# Antibody mutations against a MarR-type helix-turn-helix protein

An arginine on one helix of the target, reached by both antibody chains, was the most distinctive residue of this site. The target was an HTH marR-type domain-containing protein from Eubacteriales. All structures and binding changes here came from computational predictions, not measurements.

Target: MDLTVNEMHLLESVEKNGDNGITISDIAEDLHITLPSVTIAINKLMKKGYVEKKRGGSDGRMVYVVLTRHGHRVNLVHHKFHEDMVSAVSGELSEEEKDVLIIGMTKLNQFFQRKIVIMEE

Starting antibody Fv: VH: EVKLEESGGGLVQPGGSMKLSCATSGFTFSDYVMDWVRQSPEKGLEWVAEILPKFLFYATYYAESVKGRFTISRDDSKRRVYLQMNTLRAEDTGIYYCTGTPFGSFYTDYWGQGTLVTVSA VL: DVVMTQTPLSLPVSLGNQASISCRSSQSLLLSNGNTYLHWYLQKPGQSPKLLIYKVSNRASGVPDRFSGSGSGTDFTLKISRVEAEDLGVYFCSQDTYRNITFGSGTKLEIK

This is the structural model for those sequences.
Amino acid sequence: MDLTVNEMHLLESVEKNGDNGITISDIAEDLHITLPSVTIAINKLMKKGYVEKKRGGSDGRMVYVVLTRHGHRVNLVHHKFHEDMVSAVSGELSEEEKDVLIIGMTKLNQFFQRKIVIMEE
Amino acid sequence: EVKLEESGGGLVQPGGSMKLSCATSGFTFSDYVMDWVRQSPEKGLEWVAEILPKFLFYATYYAESVKGRFTISRDDSKRRVYLQMNTLRAEDTGIYYCTGTPFGSFYTDYWGQGTLVTVSA
Amino acid sequence: DVVMTQTPLSLPVSLGNQASISCRSSQSLLLSNGNTYLHWYLQKPGQSPKLLIYKVSNRASGVPDRFSGSGSGTDFTLKISRVEAEDLGVYFCSQDTYRNITFGSGTKLEIK
């Protein structure tokens, strides 16, 4: 398995801000976790090739985290898989049952994301 | 022998619609990532859209300049890729190439011959 | 988007001489995992582009060894050690490191 559930949430947080990216401080705020925890996770994701750091802001002093092409593809597959699975069964399930399904689909998507990494190498 | 053949181009008014098709043969289409790339004298080569194979849920991705207006799709049984272009603008004028790369390969260079799209009043 | 700047835009060269084409990116293409997704294409007159070099320095299948690529970070070079008539056309660099694939504006190689 190449990505944890927490790493997937980090990639989703980065994606929300598009090509502009997001600071480590804003990721920590978005996910309600500590700055050191975000820093450790971002460093691991950079080694995996999913994210990279980029300078920006009005004076170039801000450091933003952006998705790589590989990180973006992983998010696209994750979103499409989740959307298709929920859509296929949504008329048959209560909202509580949909929440459980989302958890299960998230775990399955982690398996497929590992497969994508192996095939792209 | 690998072949990619685009069709469906022509002259269209601004605001109009057009659907491009790409017929392929000579490779295992269902394993391929398919893209559209366009070329104009003013902007050169521009990536337009990408669609992933079935085992990656046909996830799609678009250049910001065409997002919301263009839709890439594929029919694996016919070994065809399509580009539905709506709300066309003058800046969409160019030669549109269909390209293919096997998933997991970096650089399979399969390009079609291109089809000309002219958006003019 | 990553801007890819090529120089020169036009390159006249005598047959048998060396040609050198520069490509510069607006931000580093070196990822923290060590990969650099910088590629070179040749578009011969009347044809679609064809891959020449991938990942900076790797020749695509069937590409003669007179073509070589080098560089790192933001600065990359394509060299043709002995230009032949079949090398005429427009050379493009490209990157697919980040969300959007972007291309250089092209360098037209002409025989003088």
């Amino acid at each position: 398995m190449d990505l944890t559930v927490n790493e997937m949430h980090l990639l989703e947080s980065v994606e929300k801000n598009g090509d502009n990216g997001i600071t480590i401080s804003d990721i920590a705020e978005d996910l309600h976790i500590t700055l050191p925890s975000v820093t450790i996770a971002i460093n691991k994701l950079m080694k995996k090739g999913y994210v990279e750091k980029k300078r920006g802001g009005s004076d170039g002093r801000m450091v933003y985290v952006v998705l790589t092409r590989h990180g973006h593809r992983v998010n696209l597959v994750h979103h499409k898989f989740h959307e298709d699975m929920v859509s296929a069964v949504s008329g048959e399930l209560s909202e509580e049952e949909k929440d459980v399904l989302i958890i299960g689909m998230t775990k399955l998507n982690q398996f497929f994301q590992r497969k994508i990494v192996i095939m792209e190498e | 022998e690998v072949k990619l053949e685009e069709s469906g181009g022509g002259l269209v008014q601004p605001g109009g619609s057009m659907k491009l098709s790409c017929a392929t043969s000579g490779f295992t289409f269902s394993d391929y990532v398919m893209d559209w790339v366009r070329q104009s004298p003013e902007k050169g080569l521009e990536w337009v859209a990408e669609i992933l194979p079935k085992f990656l849920f046909y996830a799609t991705y678009y250049a910001e300049s065409v997002k919301g207006r263009f839709t890439i799709s594929r029919d694996d049984s016919k070994r065809r890729v399509y580009l539905q272009m709506n709300t066309l603008r003058a800046e969409d004028t160019g030669i549109y190439y269909c390209t293919g790369t096997p998933f997991g390969s970096f650089y399979t260079d399969y390009w079609g011959q291109g089809t000309l799209v002219t958006v003019s009043a | 988007d990553v801007v890819m700047t090529q120089t020169p835009l036009s390159l006249p060269v005598s047959l048998g001489n060396q040609a050198s084409i520069s490509c510069r990116s607006s931000q580093s293409l070196l990822l923290s995992n060590g990969n650099t997704y910088l590629h070179w294409y040749l578009q011969k007159p009347g044809q679609s582009p064809k891959l020449l070099i991938y990942k900076v320095s790797n020749r695509a299948s069937g590409v003669p060894d007179r073509f070589s690529g080098s560089g790192s970070g933001t600065d990359f070079t394509l060299k043709i050690s002995r230009v032949e008539a079949e090398d005429l056309g427009v050379y493009f660099c490209s990157q697919d490191t980040y969300r959007n694939i972007t291309f250089g504006s092209g360098t037209k190689l002409e025989i003088k």

Numbering is sequential along each chain. Antibody residues are marked VH or VL, and unmarked residues belong to the target.

That arginine, Arg69, initially shared a salt-bridge partner, VH Glu50, with Arg73 and made a backbone hydrogen bond with VL Thr97. VH CDR-H2 lay against Leu76, Val77, Lys80 and Phe81, while VL CDR-L1 reached Glu52. Each round was compared with the working design, the best so far.

## Round 1: VL arginine 99 to tyrosine

Mutating VL arginine 99 to tyrosine was predicted to be neutral. The arginine had touched His72 and hydrogen-bonded to Arg69 through the backbone. Tyrosine rested against both, while VL Asp96 gained a salt bridge and backbone hydrogen bond to Arg69, possibly compensating. The mutation was not kept.

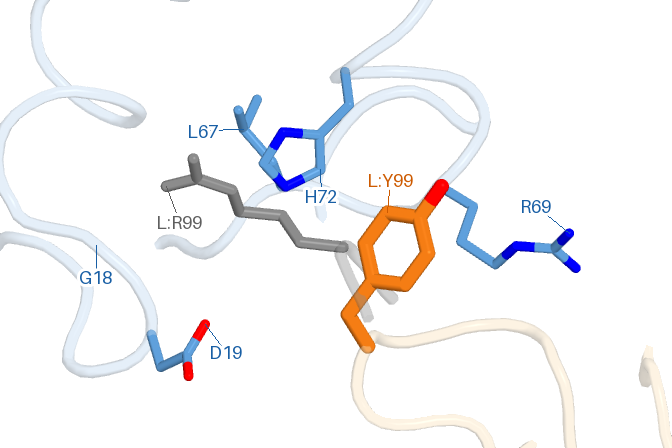
VL arginine 99 to tyrosine near Arg69 and His72, with the old side chain gray, the new one orange and target residues blue. Here and below, any dashes link polar atoms that lie close in one sampled model; a bond that most other predictions lack is treated as absent in the text.

## Round 2: VH phenylalanine 57 to proline, VL leucine 31 to aspartate, VL threonine 97 to asparagine

Together, VH phenylalanine 57 to proline, VL leucine 31 to aspartate and VL threonine 97 to asparagine were predicted to destabilize the complex. The variant could not be placed reliably and was dropped. VH Phe57 had covered Val77, Lys80, Phe81 and Phe112, VL Leu31 had touched Glu52 and Thr68, and VL Thr97 had bonded to Arg69. Losing the ring or putting an acid beside Glu52 could have hurt, but neither was isolated.

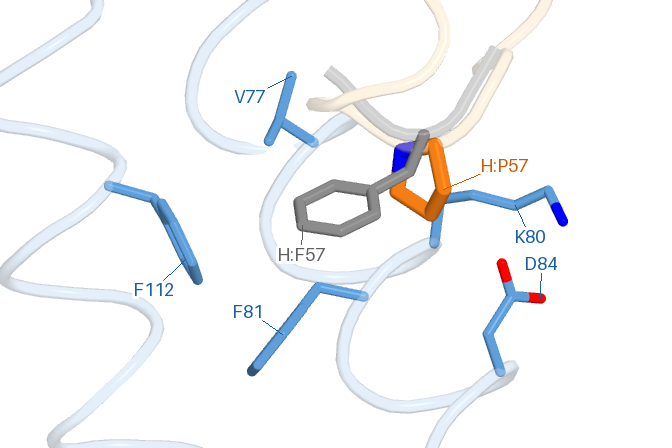
VH phenylalanine 57 to proline, laid onto the earlier pose near Val77, Lys80 and Phe81.

## Round 3: VL isoleucine 101 to proline

The modelled interface improved with VL isoleucine 101 to proline. Both residues lay against Arg69, but VL Asp96 now formed a salt bridge with it, and VH Phe106 met Arg73. Proline restricts the backbone and may have held CDR-L3 in a suitable shape. This became the working design.

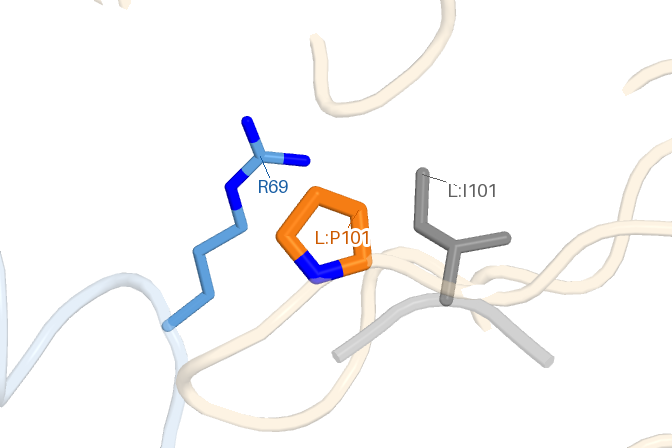
VL isoleucine 101 to proline beside Arg69.

## Round 4: VL aspartate 96 to glutamine

VL aspartate 96 to glutamine left the modelled interaction about as strong. A hydrogen bond to Arg69 replaced the salt bridge, suggesting that an uncharged polar partner sufficed here. Aspartate stayed.

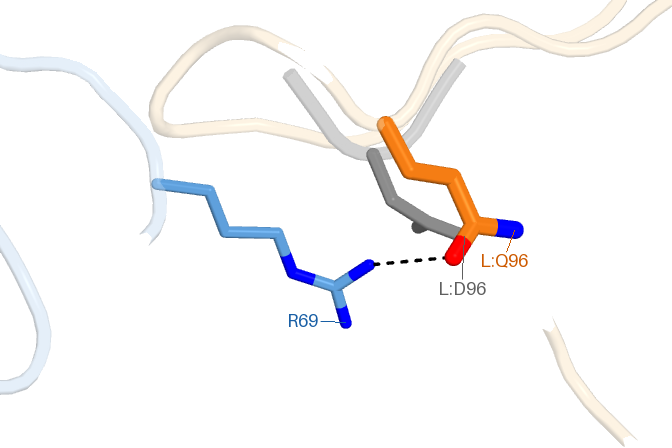
VL aspartate 96 to glutamine beside Arg69.

## Round 5: VH leucine 52 to phenylalanine

The predicted effect of VH leucine 52 to phenylalanine was neutral. The ring retained leucine's contact with Arg73 and reached Val77, and VL Arg99 gained a backbone hydrogen bond to Arg69. However, VH Val33 left Arg73, VH Ala59 left Leu76, and VH Asp35 lost its salt bridge to Arg69. These changes apparently cancelled, and leucine was retained.

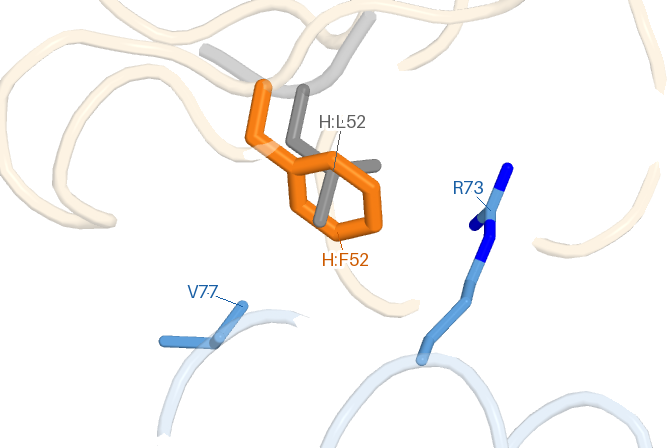
VH leucine 52 to phenylalanine near Arg73 and Val77.

## Round 6: VH alanine 59 to glycine

With VH alanine 59 to glycine, the modelled interaction got weaker. Alanine's methyl group had nestled among Leu76, Val77 and Lys80, whereas the variant had no dependable binding position. Glycine probably removed useful packing or loosened the loop, and was rejected.

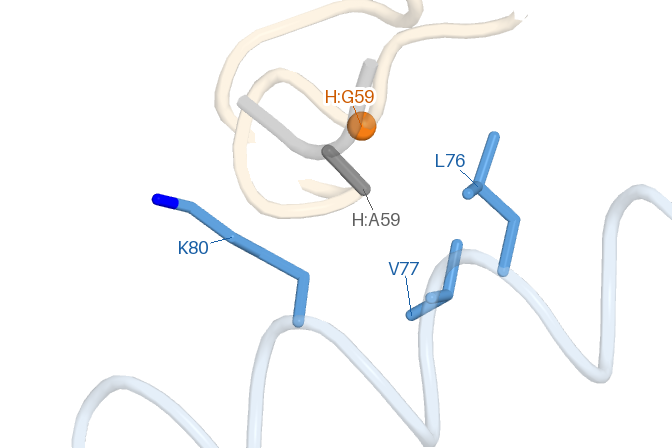
VH alanine 59 to glycine near Leu76, Val77 and Lys80.

## Round 7: VH phenylalanine 55 to methionine

VH phenylalanine 55 to methionine made little predicted difference. Although phenylalanine had touched Met119 at the start, it had no consistent contact in the working design, and neither did methionine. The mutation was set aside.

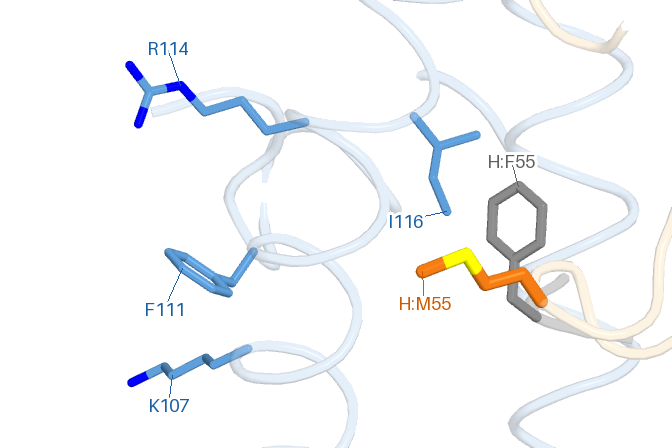
VH phenylalanine 55 to methionine near Phe111, Arg114 and Ile116.

## Round 8: VH phenylalanine 106 to isoleucine

Changing VH phenylalanine 106 to isoleucine was predicted to be deleterious. The ring had lain against Arg69, His70 and Arg73, and without it the antibody's placement became uncertain. An aromatic face can stack with arginine and histidine in ways a branched aliphatic chain cannot, which may explain the loss. Phenylalanine stayed.

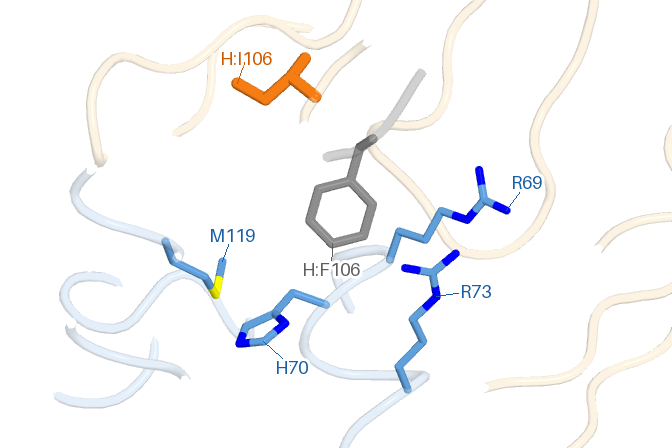
VH phenylalanine 106 to isoleucine, laid onto the earlier pose near Arg69, His70 and Arg73.

## Round 9: VH phenylalanine 57 to tyrosine, proline 102 to leucine and phenylalanine 103 to asparagine; VL arginine 99 to lysine

Combining VH phenylalanine 57 to tyrosine, VH proline 102 to leucine, VH phenylalanine 103 to asparagine and VL arginine 99 to lysine was predicted to stabilize the complex greatly. VH Tyr57 preserved the packing on Val77, Lys80 and Phe81 and added a backbone hydrogen bond to Lys80. VL Lys99 still touched His72, but exchanged arginine's contacts with Glu15 and Gly18 and its hydrogen bond to His72 for a salt bridge to Asp19 and a backbone bond to Arg69.

VH position 102 had no lasting contact either way, and VH Asn103, like its predecessor, only grazed Arg73. VH Asp35 lost its bridge to Arg69, and VL Asp1 its backbone bond to Asp19. The new polar contacts plausibly helped, though no mutation could be credited alone. All four were carried forward.

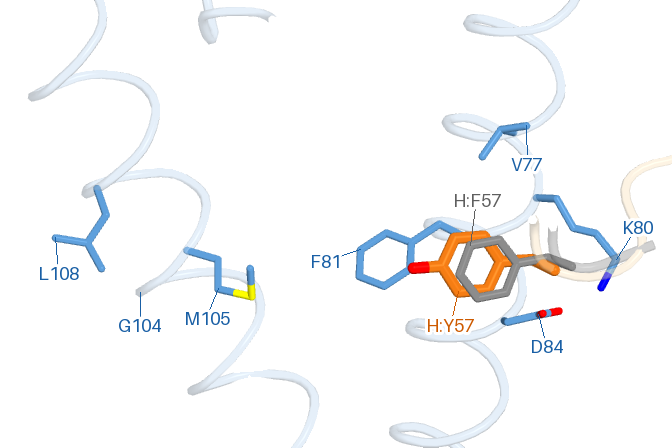
VH phenylalanine 57 to tyrosine near Val77, Lys80 and Phe81.

## Round 10: VL glutamine 27 to glutamate

VL glutamine 27 to glutamate was predicted to be neutral. Its hydrogen bond to Lys54 became a salt bridge, and VL Tyr98 also reached that lysine. The cost of stripping water from the charges may have offset their attraction. Glutamine remained.

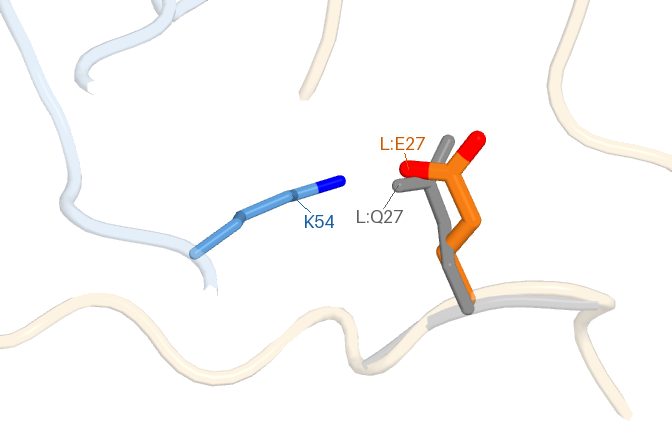
VL glutamine 27 to glutamate beside Lys54, with the old binder laid onto the new pose.

## Round 11: VL asparagine 100 to proline

The modelled interaction got stronger with VL asparagine 100 to proline. Asparagine had only brushed Asp19 and Arg69, and proline made no persistent contact. VL Tyr98 gained Leu67, while VL Ser32 left Met46 and VL Lys99 lost its backbone bond to Arg69. These contacts did not readily explain the gain, which may have come from a stiffer loop. Proline joined the working design.

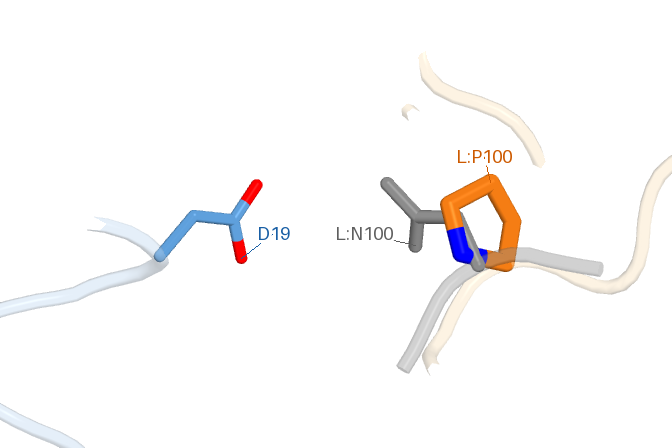
VL asparagine 100 to proline near Asp19.

## Round 12: VH glycine 104 to leucine

The modelled interface deteriorated sharply with VH glycine 104 to leucine. Where glycine had skimmed His70 and Arg73, leucine pressed against both and Ile116. New contacts appeared from VH Asp35 to Arg69, VH Leu56 to Ile116 and VH Asn103 to Met119, but VH Val33 and VH Leu52 lost Arg73, and VH Ala59 lost Val77. The added bulk seemed to displace central packing, so glycine stayed.

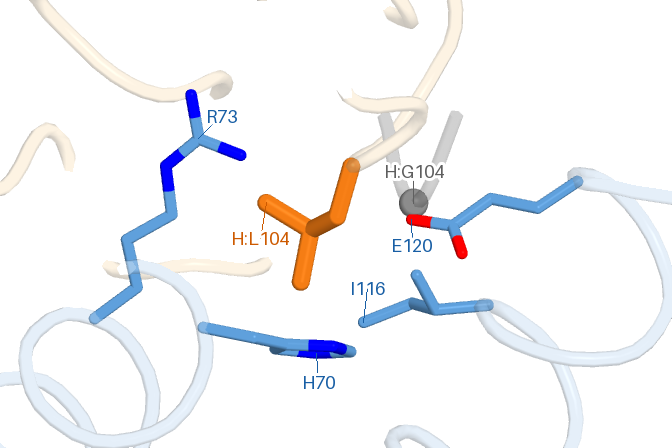
VH glycine 104 to leucine near His70, Arg73 and Ile116, with the old binder laid onto the new pose.

## Round 13: VH phenylalanine 106 to methionine

VH phenylalanine 106 to methionine was predicted to destabilize the complex. Methionine still reached Arg69, His70 and Arg73, while VH Asp35 gained a bridge to Arg69 and VH Leu52 lost Arg73. As with isoleucine, hydrophobicity alone apparently could not replace the flat ring. The mutation was discarded.

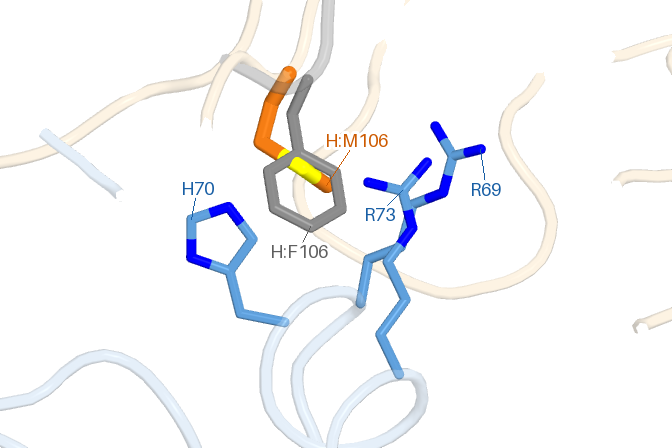
VH phenylalanine 106 to methionine near Arg69, His70 and Arg73, with the old binder laid onto the new pose.

## Round 14: VH valine 33 to isoleucine, glutamate 50 to aspartate and leucine 52 to phenylalanine; VL proline 101 to threonine

The set of VH valine 33 to isoleucine, VH glutamate 50 to aspartate, VH leucine 52 to phenylalanine and VL proline 101 to threonine was predicted to be strongly deleterious. The shorter VH Asp50 lost both arginine salt bridges, and VH Ile33 scarcely reached Arg73. VH Phe52 touched Arg73 and Leu76, and VL Thr101 hydrogen-bonded to Arg69 where proline had packed. VH Tyr57 lost Val77, and VH Ala59 lost Val77 and Lys80. The missing bridges were a plausible but unisolated cause, since only VH Phe52 had been tried alone, with a neutral result. None was kept.

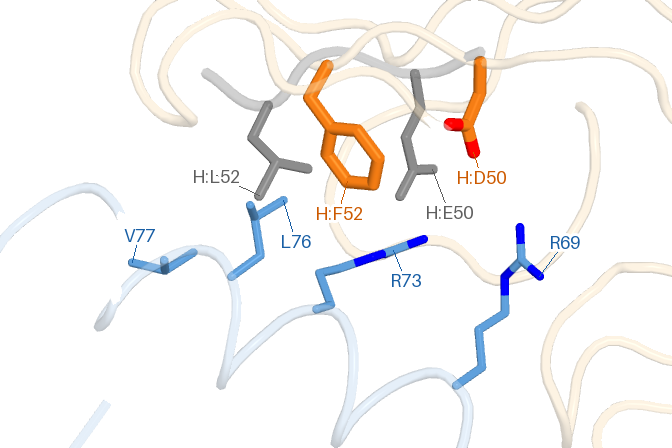
VH leucine 52 to phenylalanine and glutamate 50 to aspartate near Arg69, Arg73 and Leu76.

## Round 15: VL tyrosine 37 to alanine

VL tyrosine 37 to alanine weakened the modelled interaction. The ring had rested on His70, which alanine seemed too short to reach. Tyrosine was retained.

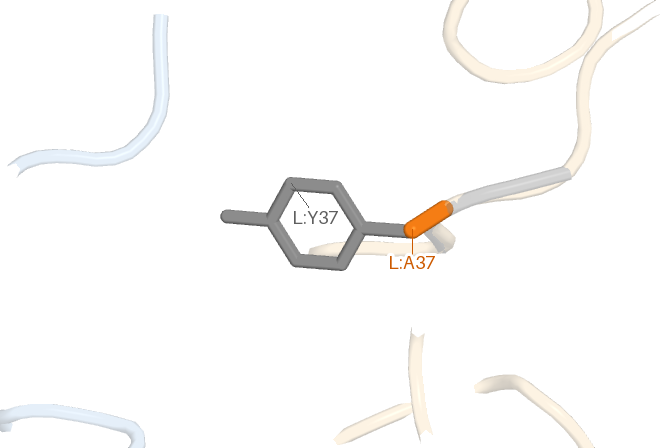
VL tyrosine 37 to alanine, with the old binder laid onto the new pose and no target residue close enough to draw.

## Round 16: VH phenylalanine 55 to tyrosine, threonine 101 to glycine and threonine 108 to leucine

Jointly, VH phenylalanine 55 to tyrosine, threonine 101 to glycine and threonine 108 to leucine were predicted to be beneficial. VH Tyr55 settled against Ile116, where phenylalanine had made no regular contact, and VH Asn103 gained a hydrogen bond to Arg73. The other two positions had no stable contact before or after, but may have reshaped CDR-H3. Their shares could not be separated, and all three were adopted.

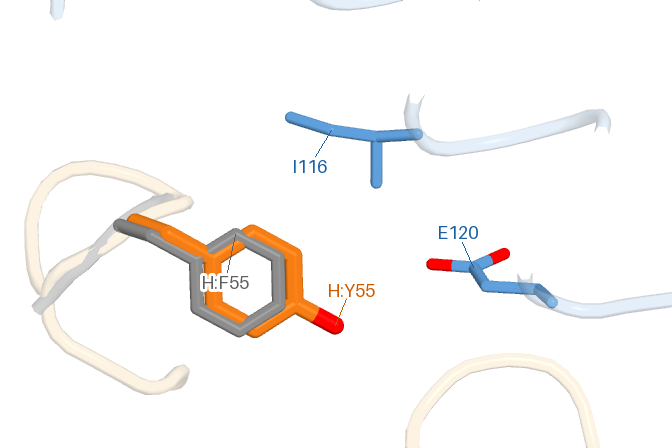
VH phenylalanine 55 to tyrosine near Ile116 and Glu120, with the old binder laid onto the new pose.

## Round 17: VH aspartate 109 to leucine

The modelled interface was essentially unchanged by VH aspartate 109 to leucine. Neither residue engaged the target consistently, which probably explained the tolerance. Aspartate stayed.

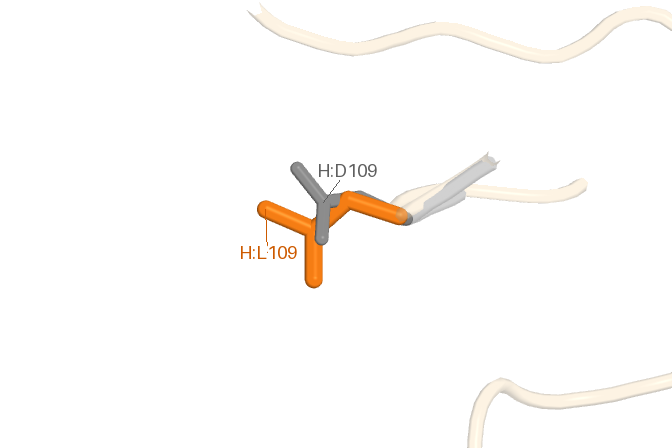
VH aspartate 109 to leucine, with no target residue close enough to draw.

## The resulting design and the target's preferences

The best design came from round 16 and carried the mutations of rounds 3, 9, 11 and 16. Its predicted interface was confident and far better than the starting one.

Final antibody Fv: VH: EVKLEESGGGLVQPGGSMKLSCATSGFTFSDYVMDWVRQSPEKGLEWVAEILPKYLYYATYYAESVKGRFTISRDDSKRRVYLQMNTLRAEDTGIYYCTGGLNGSFYLDYWGQGTLVTVSA VL: DVVMTQTPLSLPVSLGNQASISCRSSQSLLLSNGNTYLHWYLQKPGQSPKLLIYKVSNRASGVPDRFSGSGSGTDFTLKISRVEAEDLGVYFCSQDTYKPPTFGSGTKLEIK

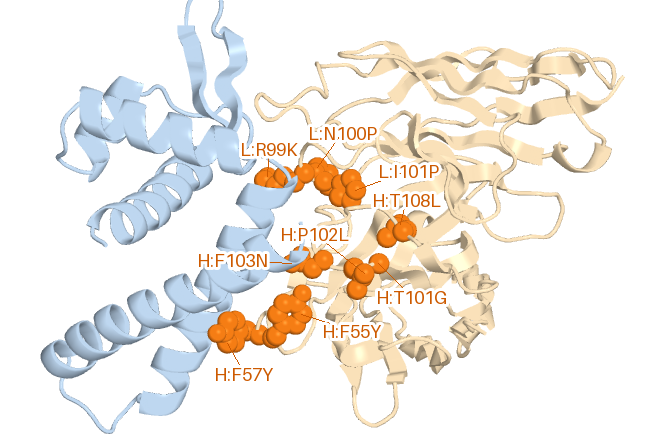
The final complex, with the target pale blue, the binder pale orange and side chains differing from the start as orange spheres.

The predictions favored surrounding Arg69 and Arg73 with an acid long enough to bridge both (VH Glu50), an aromatic ring (VH Phe106) and polar partners (VL Asp96, VH Asn103). Along Leu76, Val77, Lys80 and Phe81, the favored designs placed an aromatic at VH 57 and alanine at VH 59. They also had VL Tyr37 for His70, VL Lys99 for Asp19, VH Tyr55 for Ile116 and VL Ser32 for Glu52, though only the first was isolated. Prolines at VL 100 and 101 each improved the prediction, probably through loop shape.

The predictions argued against bulk at VH 104, aliphatic replacements at VH 106, and trimming VH Ala59 or VL Tyr37. Less certainly, they disfavored shortening VH Glu50 or putting proline at VH 57. Extra contacts or a new salt bridge did not guarantee a predicted gain, and preserving the packing around the two arginines appeared to matter more.